Fitting a nanobody to a Copia-like retrotransposon domain

A surface that mixes oily side chains with acidic ones poses an awkward chemical problem. A binder has to cover the hydrophobic parts while leaving nearby carboxylates with either water or a polar partner. This site, on a Copia-like retrotransposon N-terminal domain-containing protein from Pentapetalae, offered that mixture across helices and adjoining loops. The binder was a 114-residue nanobody. Every structure and effect described here was computed, and none was measured.

The target sequence: MTGKEKTSPKFEDPNHPLYLHHSDHPGVVLVSQPLAEDNYSTWSRAMMMALRAKNKVGFVDGSLEKPGSSSADELQQWNRCNDMVKSWLLNSLSREIAPSVIYCDLALEIWALEIWVELKERF

The starting nanobody: QVQLQESGGGLVQAGGSLRLSCAASGSNISTSLNGWYRQAPGKQREFVAISIRDFKQYAGSVKGRFTISRDNAKNTVYLQMNSLEPEDTAVYYCNVLQRGGRYWGQGTQVTVSA

Computed backbone of the complex, before any changes:
């Protein structure tokens, strides 16, 4: 019917960059060693491999842009994916680091946290 | 207290350029995550650019046209905006993210006429 707009299940396509597998949830632990002061290089490589396997690297390298508000369905799904990647990154941080990143809006901001691990100084 | 003051906004014709500045006090920008966001009338605030150390990322709509940079001696973050389009019209906010919080400037208006 030409007058009917149905919510397309395009985000259910496993090859779509905004696809989320049903086993993807905020509690998933993607790396065996949480990020701490001495292991950034190992942690970042392991996390990048995990994100690549989930087709979510675009959320940390900026290549998958946040859609404009005029694309409401795509924006909503993008936000859902961004929040999922944020949760995975948070779960991979030590208890000392995680509170510092709760103010990040974007997964790519958390990904840039190398400098935050080095900024152990009190403010 | 962290305080941020933007400047450099204004009215410019399409194709023109502006350089926004964000002077910070109470925070060392060389060791914080620095960003620019914008909000057009009736729209949500949106990401424009971020920088921390050598890491930089841009929204796709501005990549290649906008450049974030900083001057550590002046404790100031910049946004160089080239090839401006009417769609870039918005209030631009600078932002500092550090341990303990996220801090915003007051915003500076950029208006791009056709």
């Amino acid at each position: 019917m030409t007058g009917k707009e149905k919510t397309s299940p395009k985000f259910e396509d496993p090859n779509h960059p905004l696809y989320l597998h049903h086993s993807d949830h905020p509690g998933v632990v993607l790396v065996s060693q949480p990020l701490a002061e001495d292991n950034y290089s190992t942690w970042s490589r392991a996390m990048m491999m995990a994100l690549r396997a989930k087709n979510k690297v675009g959320f940390v390298d900026g290549s998958l842009e946040k859609p404009g508000s005029s694309s409401a369905d795509e924006l909503q799904q993008w936000n859902r994916c961004n929040d999922m990647v944020k949760s995975w990154l948070l779960n991979s941080l030590s208890r000392e680091i995680a509170p510092s990143v709760i103010y990040c809006d974007l997964a790519l901001e958390i990904w840039a946290l190398e400098i935050w691990v080095e900024l152990k100084e009190r403010f | 207290q962290v305080q941020l003051q933007e400047s450099g906004g204004g009215l410019v014709q399409a194709g023109g350029s502006l350089r926004l500045s964000c002077a910070a006090s109470g925070s060392n920008i060389s060791t914080s995550l620095n960003g620019w966001y914008r909000q057009a009338p009736g729209k949500q605030r949106e990401f424009v650019a971020i920088s921390i150390r050598d890491f930089k990322q841009y929204a796709g709509s501005v990549k290649g046209r906008f450049t974030i940079s900083r001057d550590n001696a002046k404790n100031t973050v910049y946004l160089q905006m080239n090839s401006l389009e009417p769609e870039d019209t918005a209030v631009y906010y600078c932002n500092v993210l550090q341990r303990g919080g996220r801090y915003w400037g007051q915003g500076t208006q950029v208006t791009v006429s056709a």

Residues are numbered sequentially along each chain, without an antibody numbering scheme. At the start, the binder's F47, I50, I52 and F55 covered a hydrophobic stretch formed by the target's L106, L108, A112 and W116. The binder's Y37 hydrogen-bonded to target E109, while its R102 formed salt bridges with D105 and E109. Each step mutated the best design so far, called the parent.

In the R99→P, G100→R variant, the binder's predicted hold on the target was stronger. The old CDR3 arginine had hydrogen-bonded to target S100 and packed against S100 and F123, whereas proline only grazed the target. The new arginine, like the glycine it replaced, brushed target Y103. Elsewhere, binder R53 settled on target W116 and binder A59 on E65, although binder E46 also approached that like-charged glutamate. Proline may have steadied the loop, but neither mutation could be credited alone. Both were carried forward.

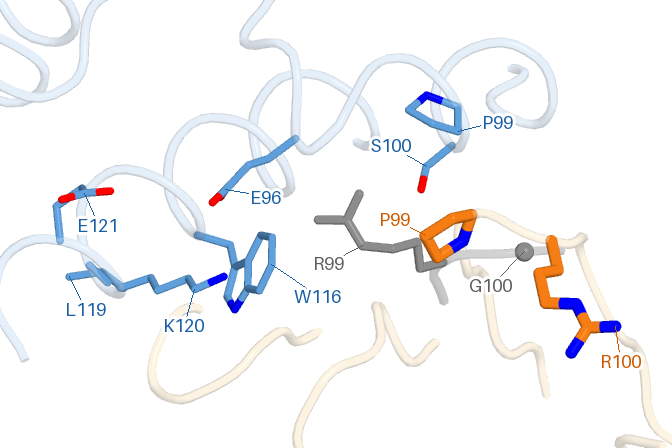
R99→P and G100→R near target P99, S100 and W116, with old side chains in gray, new ones in orange and target residues in blue. Throughout, dashed lines are the polar contacts of just the one model drawn; a bond that most other predictions lack is treated as absent in the text.

For F55→L with Y58→F, the expected binding was far weaker than the parent's. In CDR2, F55 had lain against target A112 and I115, and leucine kept only I115. Position 58 skimmed target D61 and G62 with either ring. Some contacts appeared elsewhere, but the recent ones from binder R53 and A59 to W116 and E65 disappeared. Losing the broad aromatic face at 55 was a plausible cause.

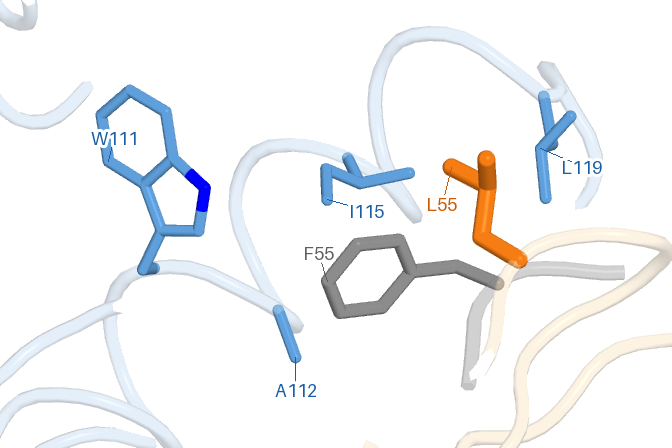
F55→L beside target W111, A112, I115 and L119.

Y58→N with L97→Y underperformed the parent in the prediction. Position 58 stayed on the fringe. In CDR3, L97 had packed against target S100, Y103 and C104. Tyrosine kept those contacts, reached V101, L113 and F123, and hydrogen-bonded to the target backbone from S100 to Y103. The richer contacts did not explain the decline.

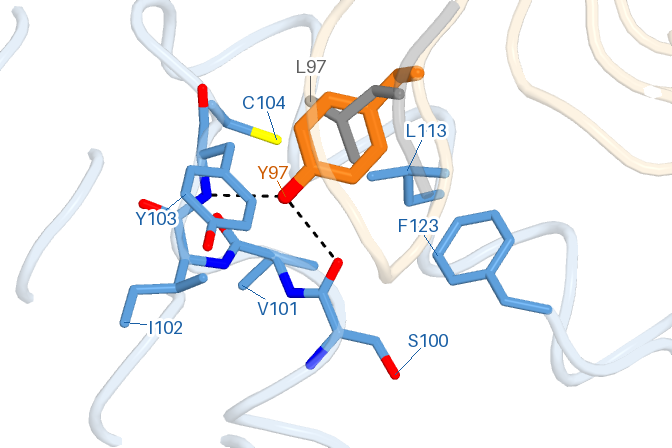
L97→Y among target S100, V101, I102, Y103, C104, L113 and F123.

With I52→F, predicted binding deteriorated sharply, and the nanobody could no longer be placed reliably on the target. The isoleucine had packed against target A112 and W116. A rigid phenyl ring probably needed more room than this part of the helix allowed.

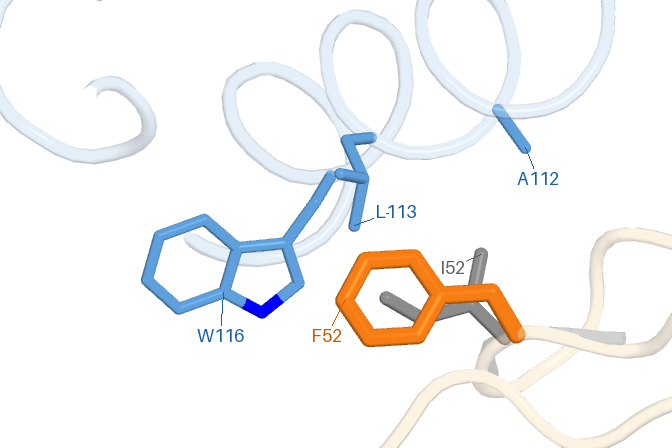
I52→F beside target A112, L113 and W116.

F55→Y with L97→I was expected to strengthen the complex. Tyrosine preserved the ring's packing on target A112 and I115, while isoleucine stayed against S100 and C104 but eased off Y103. Binder Q44 reached target L75, and binder K63 gained a hydrogen bond to the D61 backbone as binder Q57 lost one to V60. These conservative changes may have refined the fit, though their shares could not be separated. The pair entered the parent.

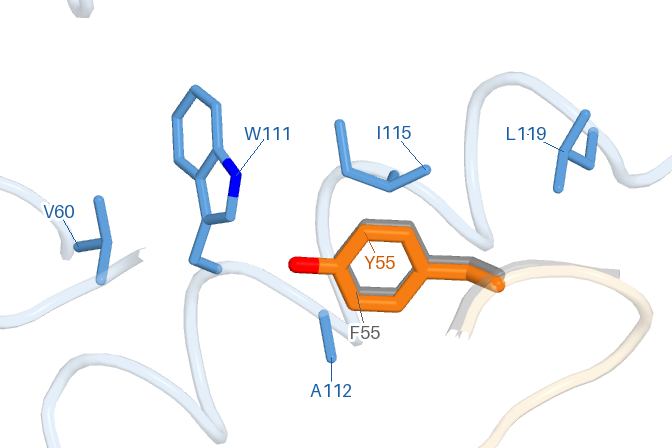
F55→Y near target V60, W111, A112, I115 and L119.

G101→I with R102→P sent predicted binding far below the parent's, leaving no dependable model of the complex. G101 had hardly met the target, but R102 had packed on Y103, hydrogen-bonded to its backbone and paired with D105 and E109. Proline could supply neither that reach nor that charge, and replacing the glycine may also have strained the loop.

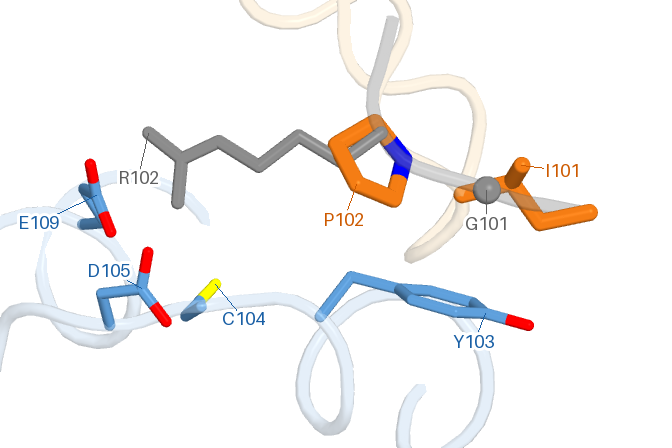
R102→P and G101→I, laid onto the earlier design's pose, near target Y103, C104, D105 and E109.

In the R53→G variant, the modelled grip was stronger. The CDR2 arginine had rested on target W116, which glycine scarcely reached, so direct contacts did not account for the gain. Glycine may have let the loop turn more comfortably beside I52. This mutation was kept.

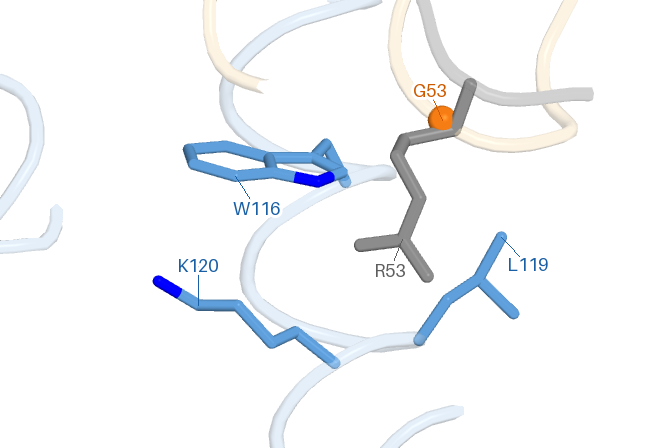
R53→G near target W116, L119 and K120.

For I97→Y with P99→T, the prediction was weaker binding than the parent's. In this parent, I97 packed on target S100, Y103 and C104. Tyrosine exchanged the S100 packing for L113 and hydrogen-bonded to the backbone of S100 and Y103. Threonine lost proline's light touch on the target, and binder R102 lost both its packing and its hydrogen bond at Y103. The larger ring or the loss of proline may have shifted CDR3 at its neighbor's expense.

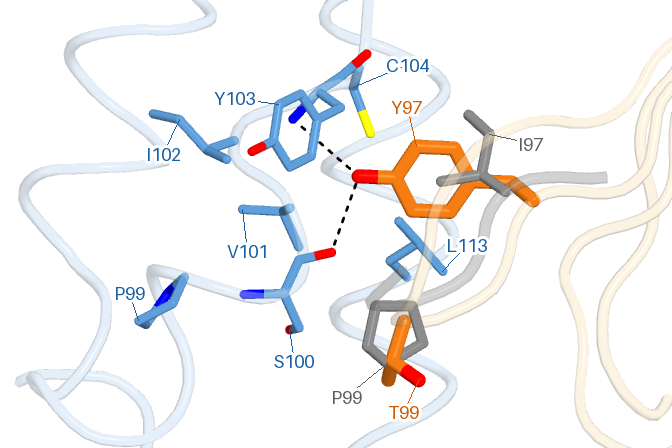
I97→Y and P99→T near target P99, S100, Y103, C104 and L113.

L33→V with G101→D ranked far behind the parent in predicted binding. In CDR1, L33 had packed against target E109 and L113. The shorter valine left E109 and lay against A112, L113 and W116, while binder Y55 lost A112 and binder I97 lost S100. That pattern suggested a shifted binder. The aspartate only brushed target Y103, though bringing negative charge toward an acidic region may have added to the cost.

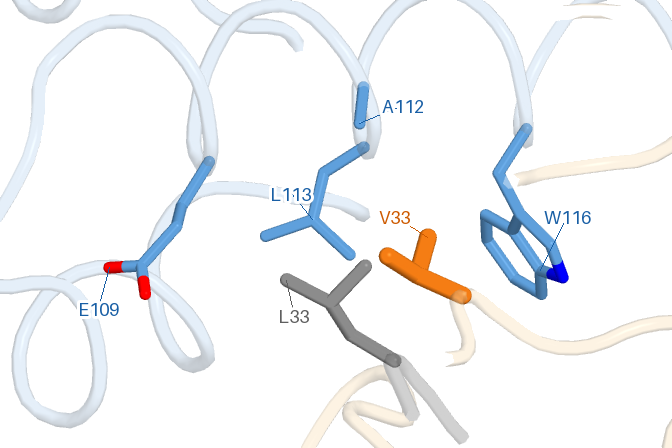
L33→V beside target E109, A112, L113 and W116.

With L33→R and P99→A, computed binding fell steeply, and no convincing arrangement of the complex emerged. Arginine might seem a natural partner for target E109, but the leucine had also covered hydrophobic L113, where a long, charged side chain may have fitted poorly. Alanine removed proline's constraint on CDR3 at the same time, so the cause remained open.

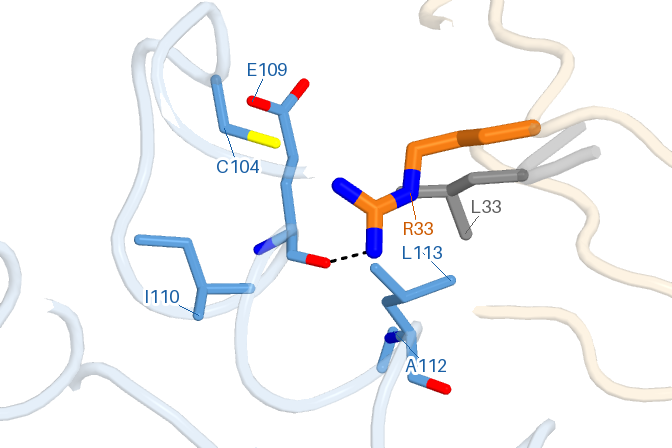
L33→R near target C104, E109, I110, A112 and L113.

N34→T with Q98→D was expected to leave the complex about as stable as before. Neither residue at 34 made lasting contact with the target, and aspartate at 98 grazed target S100 and Y103 much as glutamine had. Both positions appeared peripheral, and the parent was retained.

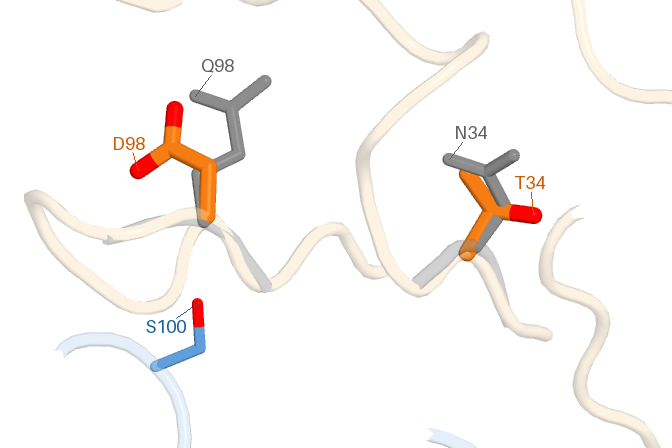
Q98→D and N34→T, with target S100.

I50→W brought predicted binding down. Isoleucine had packed on target L108, whereas tryptophan lay against A112 and I115. Binder I52 and Y55 both lost A112, and I52 picked up I115 and L119. The large indole seemed to take its neighbors' place while abandoning its own partner.

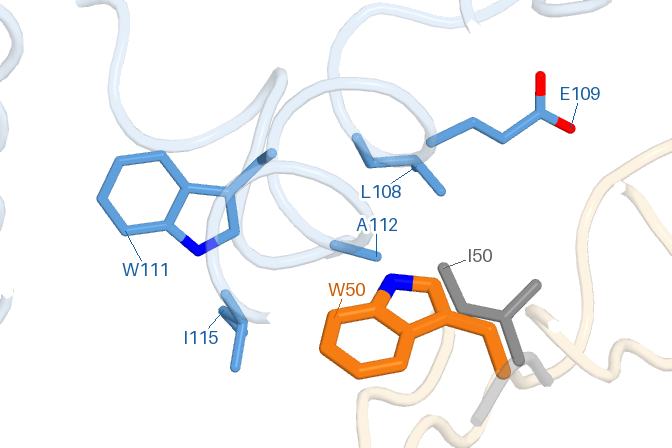
I50→W beside target L108, E109, W111, A112 and I115.

In the G101→P variant, the predicted hold was weaker. Proline packed on target Y103, which glycine had only skimmed, but binder I97 lost its packing on both Y103 and S100. Every variant that replaced G101 had fared worse, and this one isolated the position. The loop probably benefited from glycine's small size or backbone freedom.

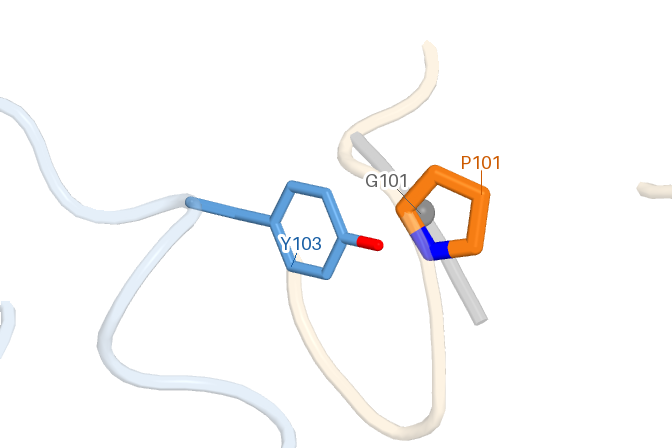
G101→P next to target Y103.

For T31→I with Q57→I, the expected binding was on par with the parent's. Position 31 remained at the edge of target W116. Isoleucine at 57 kept glutamine's packing on target D61 and added L108. Binder Y55 gained a hydrogen bond to target W111, while binder K63 lost its bond to the D61 backbone. The exchanges may have balanced out, and neither mutation was kept.

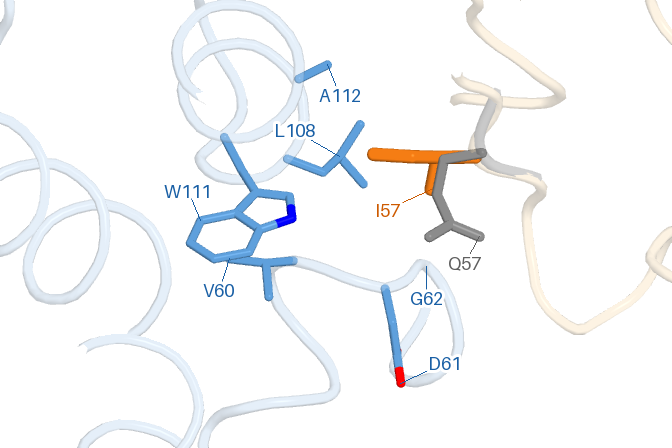
Q57→I near target V60, D61, G62, L108, W111 and A112.

G101→W with R102→I fell far short of the parent in the prediction and gave no trustworthy bound structure. Isoleucine could not replace the arginine's salt bridges to target D105 and E109, and tryptophan put bulk where glycine had sat beside Y103. As with the earlier pair at these positions, either change could have been responsible.

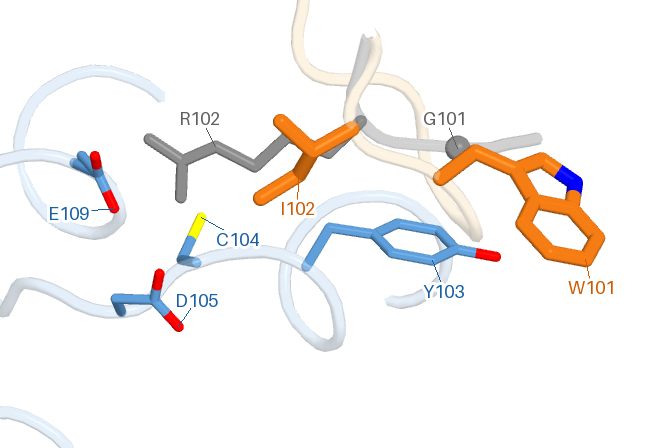
R102→I and G101→W, laid onto the earlier design's pose, near target Y103, C104, D105 and E109.

With Y58→M, predicted binding stayed essentially unchanged, and the parent stood. Methionine, like tyrosine, made only glancing contact with target D61 and G62. This tolerance suggested that the earlier losses involving position 58 owed more to the accompanying mutations at 55 and 97.

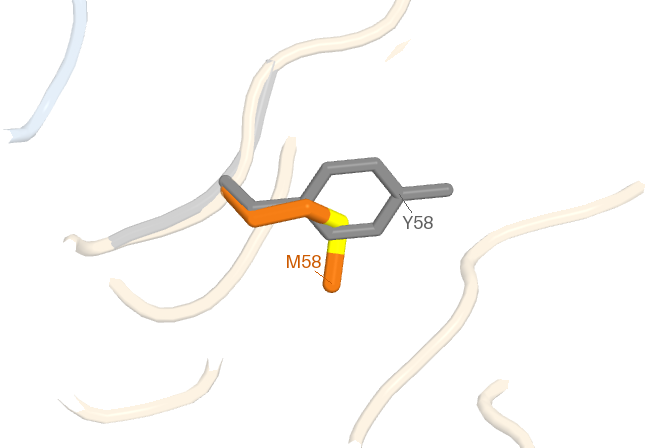
Y58→M, with no target residue close enough to be drawn.

Q57→M with I97→N was expected to weaken the complex greatly. Methionine extended the packing at 57 from target D61 to V60 and L108, and binder K63 lost its bond to the D61 backbone. Asparagine hydrogen-bonded to the target's S100 backbone but gave up isoleucine's packing on S100, Y103 and C104. Since a hydrophobic residue at 57 had been tolerated before, the lost packing at 97 was the likelier cause.

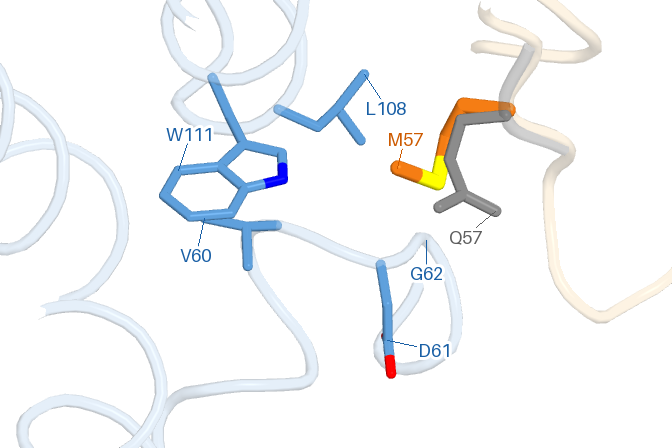
Q57→M near target V60, D61, G62, L108 and W111.

The best design overall carried R53→G, F55→Y, L97→I, R99→P and G100→R. Its predicted binding was far better than that of the starting nanobody, and its interface was modelled with confidence.

The final sequence: QVQLQESGGGLVQAGGSLRLSCAASGSNISTSLNGWYRQAPGKQREFVAISIGDYKQYAGSVKGRFTISRDNAKNTVYLQMNSLEPEDTAVYYCNVIQPRGRYWGQGTQVTVSA

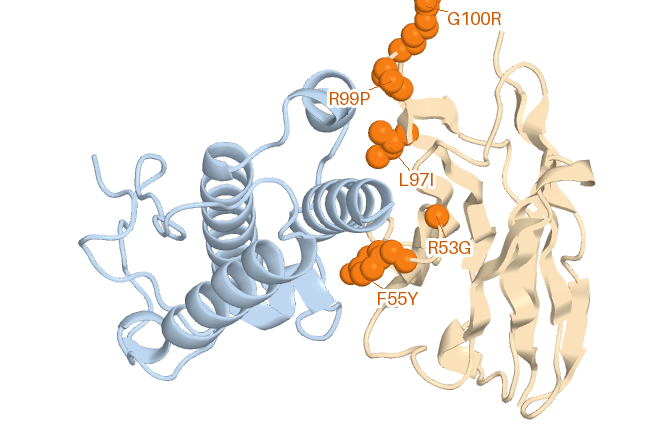
The whole final complex, with the target in pale blue, the binder in pale orange and side chains that differ from the start as orange spheres.

The predictions favored closely fitted hydrophobic side chains over the target's L106 to W116 stretch: binder F47 on L106 and L108, I50 on L108, I52 on A112 and W116, and L33 on E109 and L113. An aromatic ring suited binder position 55, over A112 and I115, and glycine was preferred to arginine at 53. In CDR3, the better designs had a medium-sized aliphatic residue at 97 against target S100, Y103 and C104, along with proline at 99 and glycine at 101.

Polar partners met the acidic residues. Binder R102 paired with target D105 and E109, Y37 hydrogen-bonded to E109, and G60 and S61 bonded to E65, although none of these was tested alone. Binder positions 31, 34, 57, 58 and 98 accepted some changes without benefit.

The clearest things to avoid were large rings at binder positions 50 and 52 and proline at 101. Paired mutations also argued against tyrosine or asparagine at 97, leucine at 55, and replacing L33 or R102. Extra contacts did not by themselves improve predicted binding, and the favored side chains generally left their neighbors' packing in place.